# Nanobody mutations against Comamonas shikimate kinase

The target was shikimate kinase from Comamonas.

Target sequence: MPTRSIVIFGPRGCGKASQAARLQQHFGLSKVYDTDCEGLTSARQLPRHDTLILANTQPQHCPVRSMSFEQAVRQMAQAPNHAHG

Starting nanobody, numbered sequentially along the chain: QVQLVESGGGVVQPGRSLRLSCAASGSGYFILEMGWYRQAPGKQRELVASIATLSDRTNYADSVKGRFTISRDNSKNTMYLQMNSLKPEDTAVYYCYAKAYDLDDDDYDEDYDYWGQGTQVTVSS

Co-folded model of the target and the binder:
Amino acid sequence: MPTRSIVIFGPRGCGKASQAARLQQHFGLSKVYDTDCEGLTSARQLPRHDTLILANTQPQHCPVRSMSFEQAVRQMAQAPNHAHG
Amino acid sequence: QVQLVESGGGVVQPGRSLRLSCAASGSGYFILEMGWYRQAPGKQRELVASIATLSDRTNYADSVKGRFTISRDNSKNTMYLQMNSLKPEDTAVYYCYAKAYDLDDDDYDEDYDYWGQGTQVTVSS
């Protein structure tokens, strides 16, 4: 079963794009959707599964779960040898 | 459903500024994009500026680049259009626009367009 997607949000330049591979390993996700590069203007474009979604602002009422980049970094620090997916 | 409430329109002289505001309210929706469209008499409604809610990427009509700035207060679902160096050709009815997904929709596939009632901006000497 595919893992649910997650939105990781933080200000432009906070490091979320450079840490994408680590975030993917931590959450068990095989794809990346960077909203800053690819845009998101339709709900059809919002990947529901297997995707690390990078956003520059905290989503409001978004149907995909979300976590701040700072919180995700704290989680990765608590699980330093997390098995890849 | 989404309700959009506009404010800030008026009559000003060329070269002056106005700031438009649009507050989105309601429940059970996820807003993907907000923006401003305008319609002058005898013309089609045209995009002025838009902003995507997750990326904060902006888009502007060529005719307003460098003069207008769209911004958003994420915590209040409110957006703004700062209009500087206004010209007579900016005279139009300005409409707040939002594209939103209805969270009660079973399949997530349908976006809905929501429009405000419009606010008149008139630039004349």

All structures and binding outcomes here came from computational prediction, and none was measured.

## The binder loops near target D36 to R48

Trial 1 used the starting nanobody as the template and made the mutations R57→Y and Y108→E. R57, in the binder's CDR2, had rested against target D36, and Y108, in CDR3, against target R48. The variant showed a loss of predicted affinity. It could not be placed confidently on the target, so its contacts were unknown. Removing a positive charge beside D36 may have hurt, but the two mutations could not be separated.

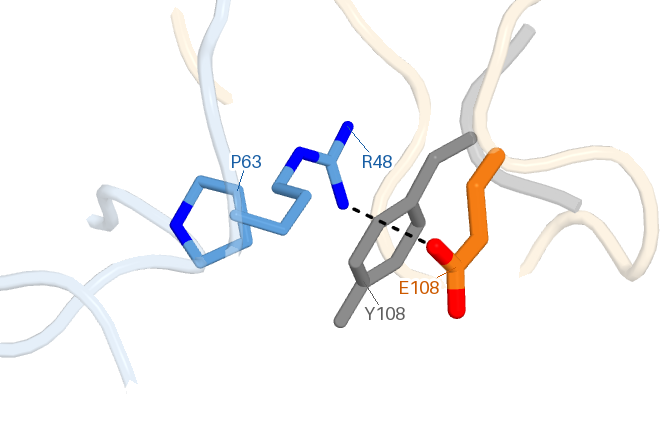
Close-up of Y108→E near target R48 and P63, with the old side chain in gray, the new one in orange and target residues in blue. Dashes in these pictures mark polar contacts in a single prediction; the discussion ignores those that don't recur across predictions.

Trial 2 paired L32→D with Y108→R. The CDR1 leucine had lain against target L40, S42 and A43, while Y108 met target R48. Predicted engagement with the target faded sharply, and again no reliable pose emerged. A carboxylate on a partly nonpolar patch and an arginine facing another arginine were both plausible liabilities. The template stayed unchanged.

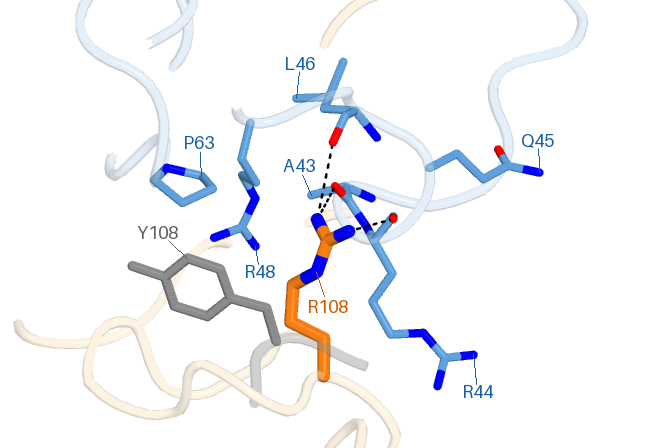
Close-up of Y108→R with target A43, R44, Q45, L46, R48 and P63.

Trial 3 introduced A52→Q and Y101→N. A52 in CDR2 had made no consistent contact, and Y101 in CDR3 had leaned on target A43. Computationally, this binder compared favorably with the template and replaced it. Q52 reached far enough to hydrogen-bond to the backbone of target L40, and N101 still touched A43, although binder Y108 lost its packing against target R48. The new hydrogen bond was an attractive explanation, but neither mutation was tested alone.

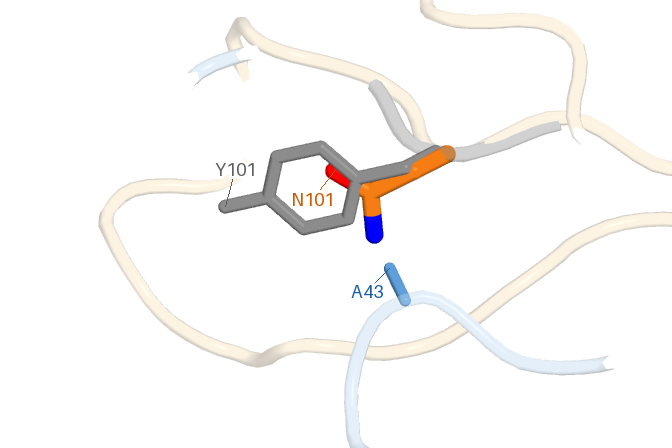
Close-up of Y101→N with target A43.

Trial 4 changed two CDR1 residues, F30→N and L32→V. The phenylalanine had covered target H61, C62 and P63, and the leucine had sat against L40, S42 and A43. The mutant looked like a large step backward in the predictions, with no dependable pose. Both replacements offered less nonpolar surface, which may have left the loop too little to grip with.

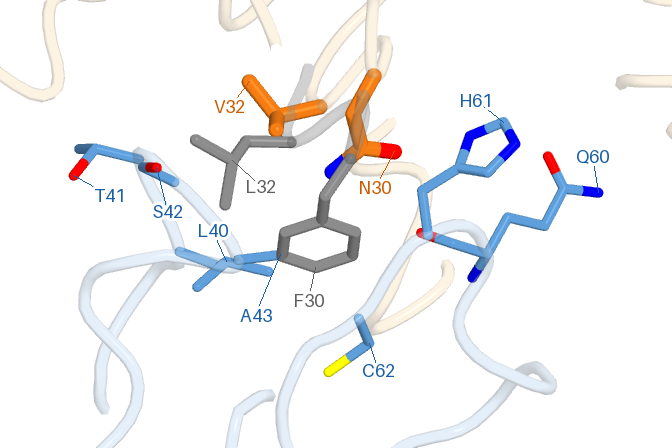
Close-up of F30→N and L32→V with target L40, T41, S42, A43, Q60, H61 and C62.

## CDR2 position 55 and the CDR3 loop

Trial 5 made the single mutation S55→H. The serine had touched target T35, and its backbone had hydrogen-bonded to target R12 and N56. The variant was predicted to lose affinity and was set aside. Histidine kept those interactions and also reached target G39. Elsewhere, binder Y108 regained target R48, but binder R57 came away from target D36. The ring may have been too bulky for this spot, nudging its CDR2 neighbor out of place.

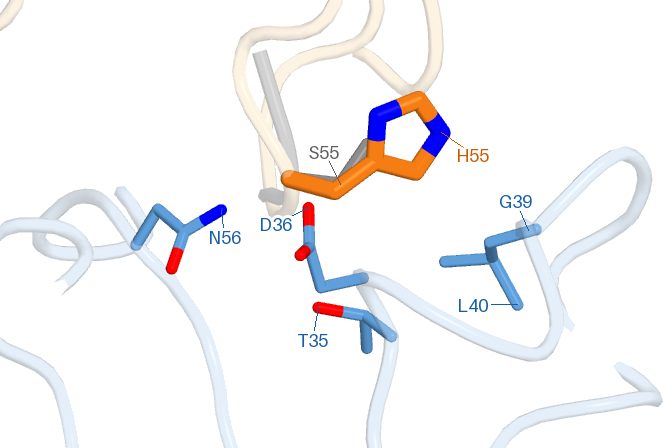
Close-up of S55→H with target T35, D36, G39, L40 and N56.

Trial 6 tested D111→F in CDR3. The aspartate had sat against target S42 and hydrogen-bonded both to that serine and to the backbone of A43. The result was a large loss of predicted affinity, and the complex could not be modelled with confidence. A phenyl ring cannot replace those hydrogen bonds, so this site at the start of a short target helix probably needed a compact acceptor.

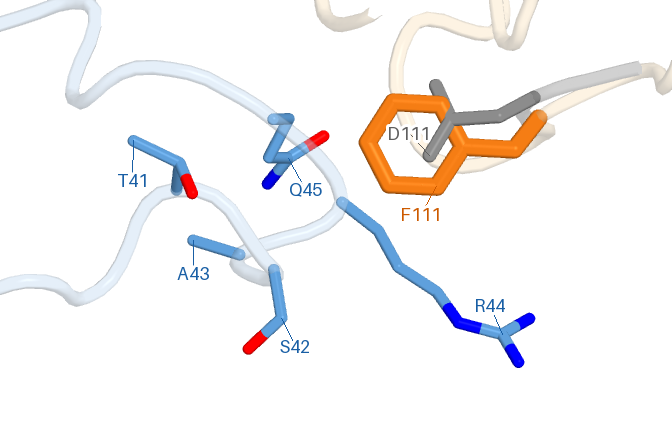
Close-up of D111→F with target T41, S42, A43, R44 and Q45.

Trial 7 combined L103→S and D106→E, both in CDR3. L103 had packed against target H61 and P63, while D106 had no lasting contact. Predicted engagement intensified, and this variant became the template. The S103 hydroxyl hydrogen-bonded to the backbone of target H61, and E106 just grazed target R48. Binder D56 lost contact with target T57. A small polar residue may have suited the backbone near H61, and a longer acid may have helped near the arginine, but this trial could not apportion the gain.

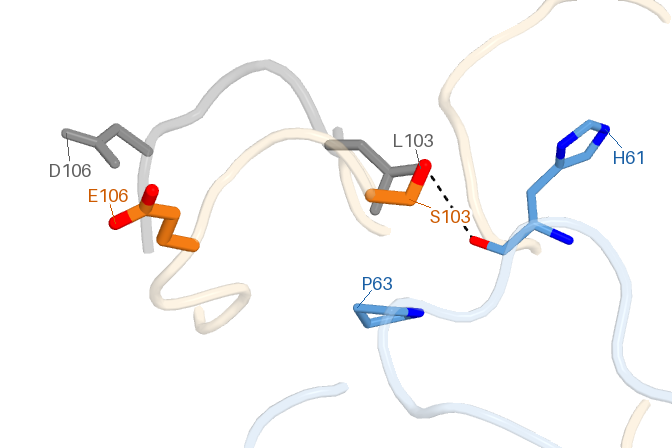
Close-up of L103→S and D106→E with target H61 and P63.

## CDR1 and CDR2 near target T35 and N56 to P63

Trial 8 returned to position 55 with S55→E, replacing the serine that touched target T35 and bonded through its backbone to R12 and N56. In the models, this binder bound less favorably than the template. Glutamate kept those contacts, extended to target G39 and L40, and hydrogen-bonded to the L40 backbone. Binder F30 and D56 also gained contacts. However, binder Q52 lost target T41, and binder L54 lost its packing on target T35 and a hydrogen bond to T57. As with histidine, a larger side chain seemed to win contacts at its neighbors' expense.

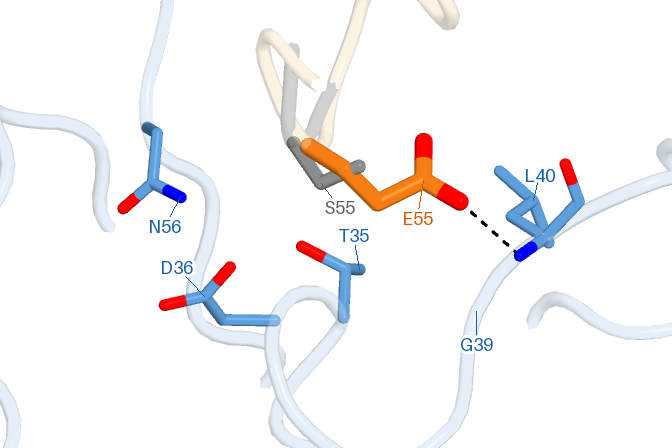
Close-up of S55→E with target T35, D36, G39, L40 and N56.

Trial 9 placed glutamine at two CDR2 positions, T53→Q and R57→Q. The T53 backbone had hydrogen-bonded to target T57, and R57 had lain against target D36 and G39. By prediction, the mutant was a major setback. Q53 retained the backbone bond, but Q57 only brushed target R12 and D36. Binder Q52 lost its hold on target L40 and T41, and binder L54 lost a hydrogen bond to T57, despite new contacts from binder D56 and N74. Losing the arginine beside an acidic residue was a possible cause, as in trial 1, though again it was not isolated.

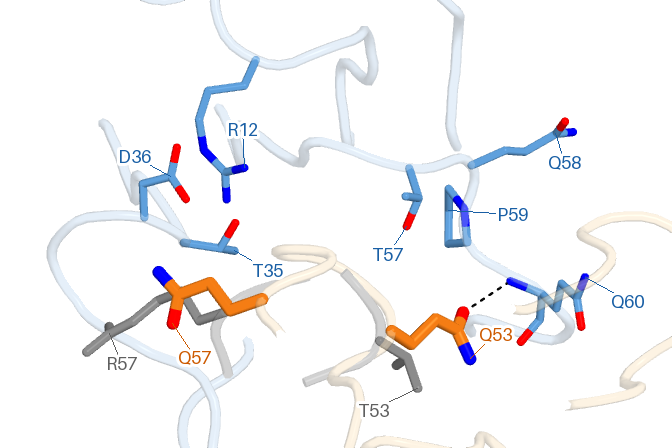
Close-up of R57→Q and T53→Q with target R12, T35, D36, T57, Q58, P59 and Q60.

Trial 10 tested F30→L alone, exchanging the ring that spanned target H61, C62 and P63. The variant was expected to lose affinity and was not kept. Leucine touched only C62. Binder L32 shifted from target L40 to T41, and binder L54 lost target T35 and A55. Being hydrophobic was apparently not enough at position 30, where the breadth of the aromatic ring seemed to matter.

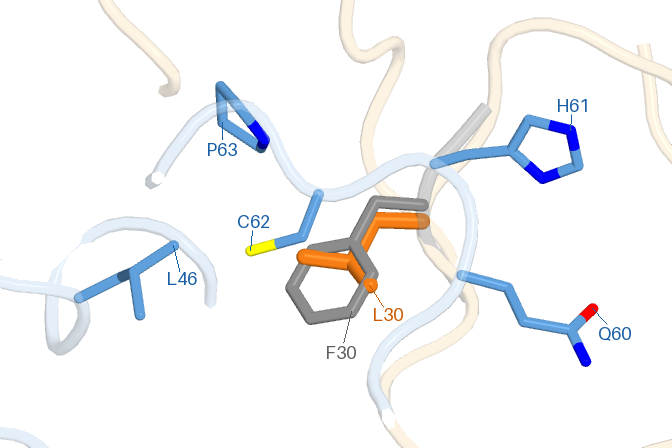
Close-up of F30→L with target L46, Q60, H61, C62 and P63.

Trial 11 joined S55→N with N101→W. S55 had contacted target R12, T35 and N56, and N101 had touched target A43. Predicted affinity fell steeply. N55 kept the serine's contacts and added a hydrogen bond to the T35 backbone, W101 spread over target A43, L46 and P63, and binder R57 bonded to the backbone of target D36. Yet binder Q52 lost target T41, and binder L54 lost both T35 and its main-chain bond with T57. The disturbance resembled that seen with S55→E, although the bulky tryptophan could also have contributed.

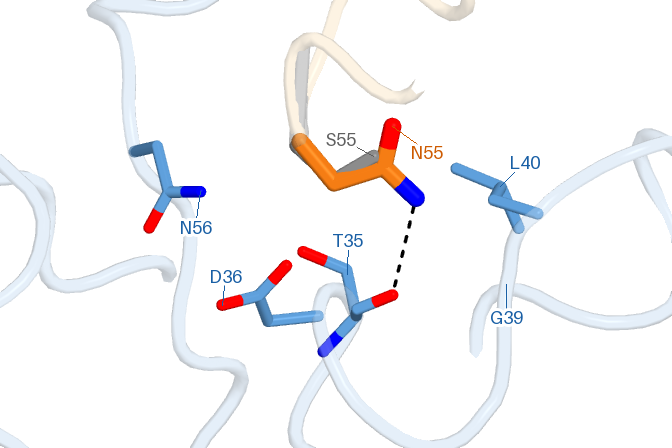
Close-up of S55→N with target T35, D36, G39, L40 and N56.

Trial 12 made F30→V and L54→V. F30 had covered target H61 to P63. L54 had nestled among target T35, L40, A55 and P59, with its main chain hydrogen-bonded to N56 and T57. Modelled engagement weakened greatly, leaving no trustworthy pose. Valine probably reached too little of either surface, and its branching next to the backbone may have strained CDR2. Either mutation could have been responsible.

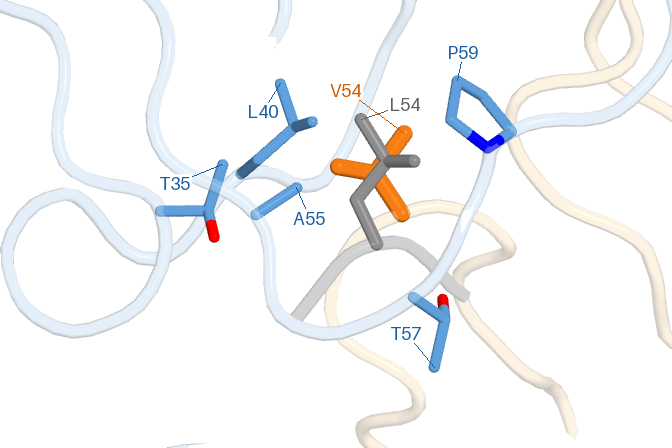
Close-up of L54→V with target T35, L40, A55, T57 and P59.

## Around target L40 to L46

Trial 13 made N101→L, replacing an asparagine whose only contact was target A43. Computationally, this binder bound far more favorably than the template and took its place. Leucine bridged target A43 and P63. The surrounding packing rearranged: binder F30 gained target L46 and P59, binder L32 traded L40 and A43 for T41, and binder L54 lost L40. A medium-sized aliphatic side chain probably filled the nonpolar space between alanine and proline better than an amide could, without tryptophan's bulk.

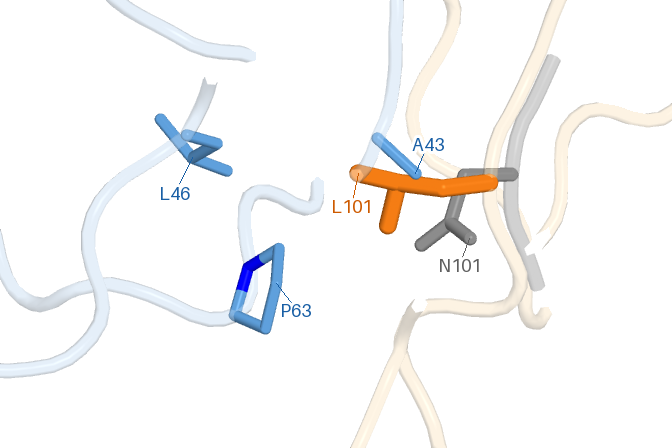
Close-up of N101→L with target A43, L46 and P63.

Trial 14 tried L54→W. The leucine had packed against target T35, A55 and P59 while its backbone bonded to N56 and T57. The mutant looked like a big step backward in predicted binding. Tryptophan reached deep among target V7, T35, L40, L46, I53, A55 and C62 and kept the main-chain pairing, but lost P59 and another hydrogen bond to T57. Although binder F30 and D111 picked up contacts, F30 lost target L46, binder S55 lost T35, and binder K99 lost its bond to the T41 backbone. Accommodating so large a ring probably distorted the surrounding interface.

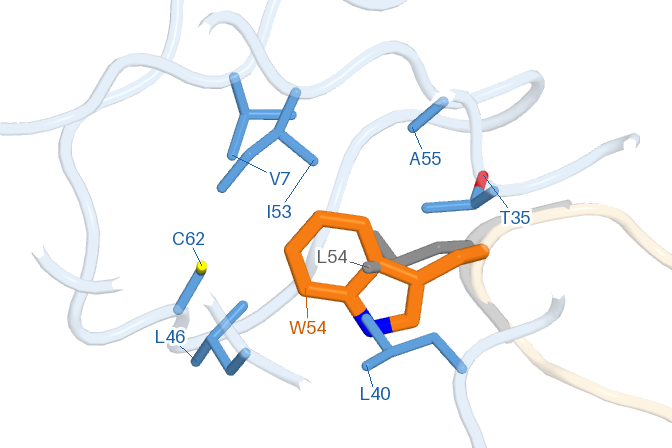
Close-up of L54→W with target V7, T35, L40, L46, I53, A55 and C62.

Trial 15 combined Q52→I with D109→P. Q52 had touched target T41 and hydrogen-bonded to the L40 backbone, and D109 in CDR3 had formed a salt bridge with target R44. The variant was predicted to give up affinity, so the template stood. I52 packed against target G39, L40 and T41, and P109 against A43, but neither could reproduce the old polar interaction. Binder K99 also lost its bond to target T41, amid mixed changes elsewhere. The added nonpolar contact apparently did not repay the lost hydrogen bonds and charge pairing.

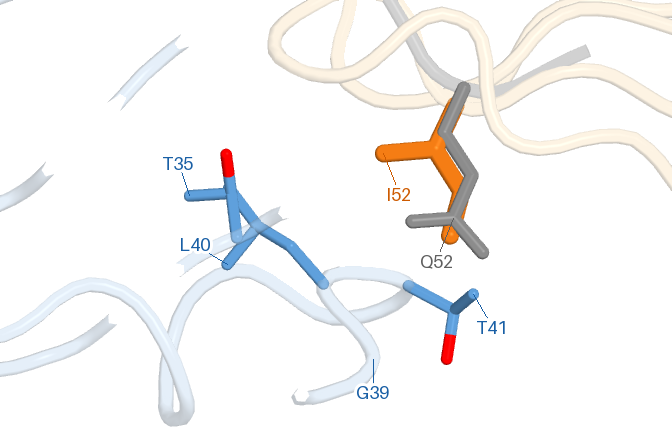
Close-up of Q52→I with target T35, G39, L40 and T41.

## The loops facing target R48, T57 and H61

Trial 16 tested Y29→Q in CDR1, where the tyrosine had only skimmed target H61. Predicted affinity was about level with the template, which was retained. Glutamine made similarly faint contact with target Q60 and H61. Position 29 seemed to lie at the rim, contributing little with either side chain.

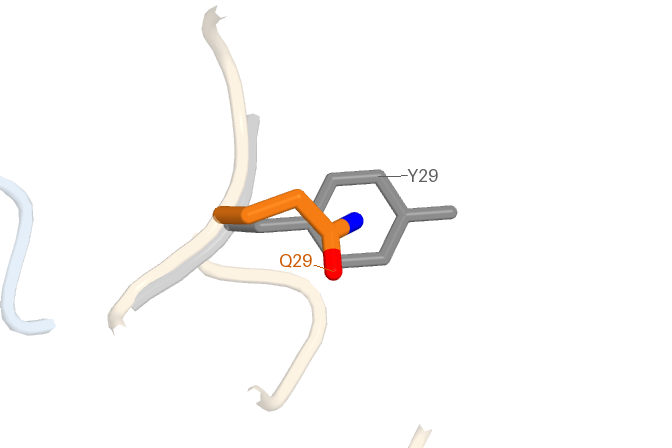
Close-up of Y29→Q, with no target residue near enough to be drawn.

Trial 17 made T53→N and S55→D. Both old residues had hydrogen-bonded through their backbones, T53 to target T57 and S55 to target R12 and N56, and S55 had also touched T35. Predicted engagement dropped drastically, and no confident placement was found. An aspartate near target D36 could have been repelled, and the result fitted the earlier intolerance at position 55, but the share of T53→N was unknown.

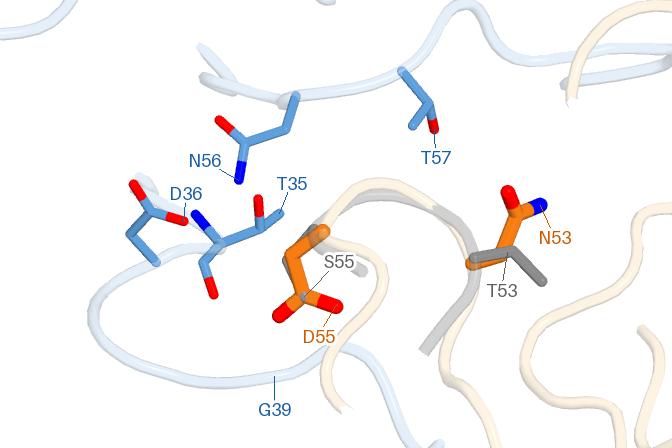
Close-up of S55→D and T53→N with target T35, D36, G39, N56 and T57.

Trial 18 paired T53→I with D107→N. The backbone of T53 had bonded to target T57, and that of D107 to target R48. In the models, this binder bound comparably to the template and was not adopted. I53 kept its backbone bond, N107 hydrogen-bonded to R48 through its side chain, and binder F30 gained target Q60. Contacts made through the main chain may have left some freedom in the side chains, at least for this pair of replacements.

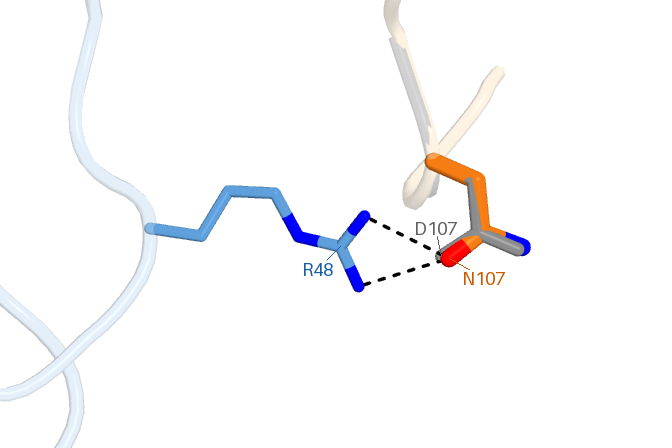
Close-up of D107→N with target R48.

Trial 19 combined Y29→Q with S103→L, which restored the starting leucine. In this template, Y29 had lightly touched target H61, and S103 had lightly touched H61 and P63. The mutant looked like a step backward in predicted affinity. Q29 remained marginal and L103 packed against P63. Binder L32 regained target L40, but binder F30 lost L46 and P59, and binder Y108 lost A43. Since Y29→Q alone had been neutral, leucine at 103 was the likelier cause, perhaps by crowding the other residues gathered around P63.

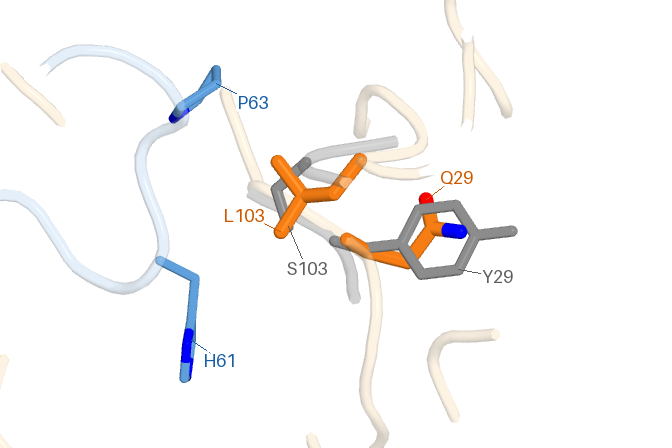
Close-up of S103→L and Y29→Q with target H61 and P63.

## The interface as a whole

The best design overall came from trial 13 and differed from the start by A52→Q, Y101→L, L103→S and D106→E. It was predicted to bind far better than the starting nanobody, with a confidently modelled interface.

Final sequence: QVQLVESGGGVVQPGRSLRLSCAASGSGYFILEMGWYRQAPGKQRELVASIQTLSDRTNYADSVKGRFTISRDNSKNTMYLQMNSLKPEDTAVYYCYAKALDSDDEDYDEDYDYWGQGTQVTVSS

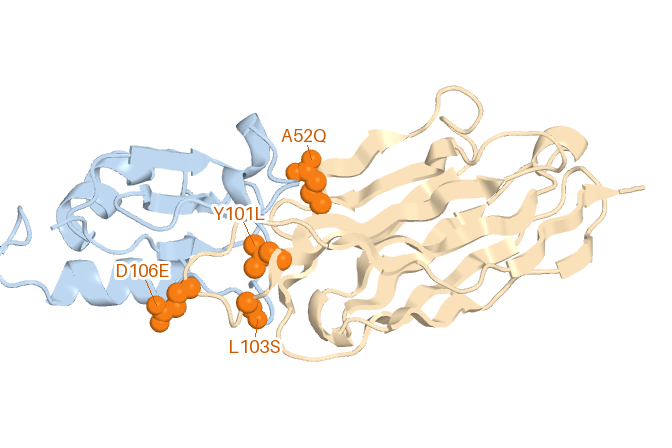
The whole final complex, with the target in pale blue, the binder in pale orange and the side chains that differ from the start as orange spheres.

The predictions favored well-fitted nonpolar side chains around target A43, L46, P59 and P63. On the binder, that meant a broad aromatic ring at 30, leucine at 101 between target A43 and P63, and leucine at 54 against target T35, A55 and P59. A small serine appeared preferable at 103. Binder L32 and Y108 also packed against the target in the final model, though neither was varied alone.

They also favored an undisturbed CDR2, with the backbone of binder residues 53 to 55 bonded to target R12, N56 and T57, and a small serine at 55. Among the polar contacts, the clearest case was binder D111 beside target S42 and A43. Binder Q52 at the L40 backbone, R57 beside D36 and D109 paired with R44 were supported only by double mutants. Binder K99 and framework N74 bonded to the target backbone at T41 and Q58 but were never varied.

The models argued against enlarging binder positions 54 or 55, shrinking 30, or exchanging polar anchors for hydrophobic groups, while position 29 tolerated glutamine. Extra contacts from a larger side chain repeatedly came with lower predicted affinity when its neighbors lost their own hold on the target.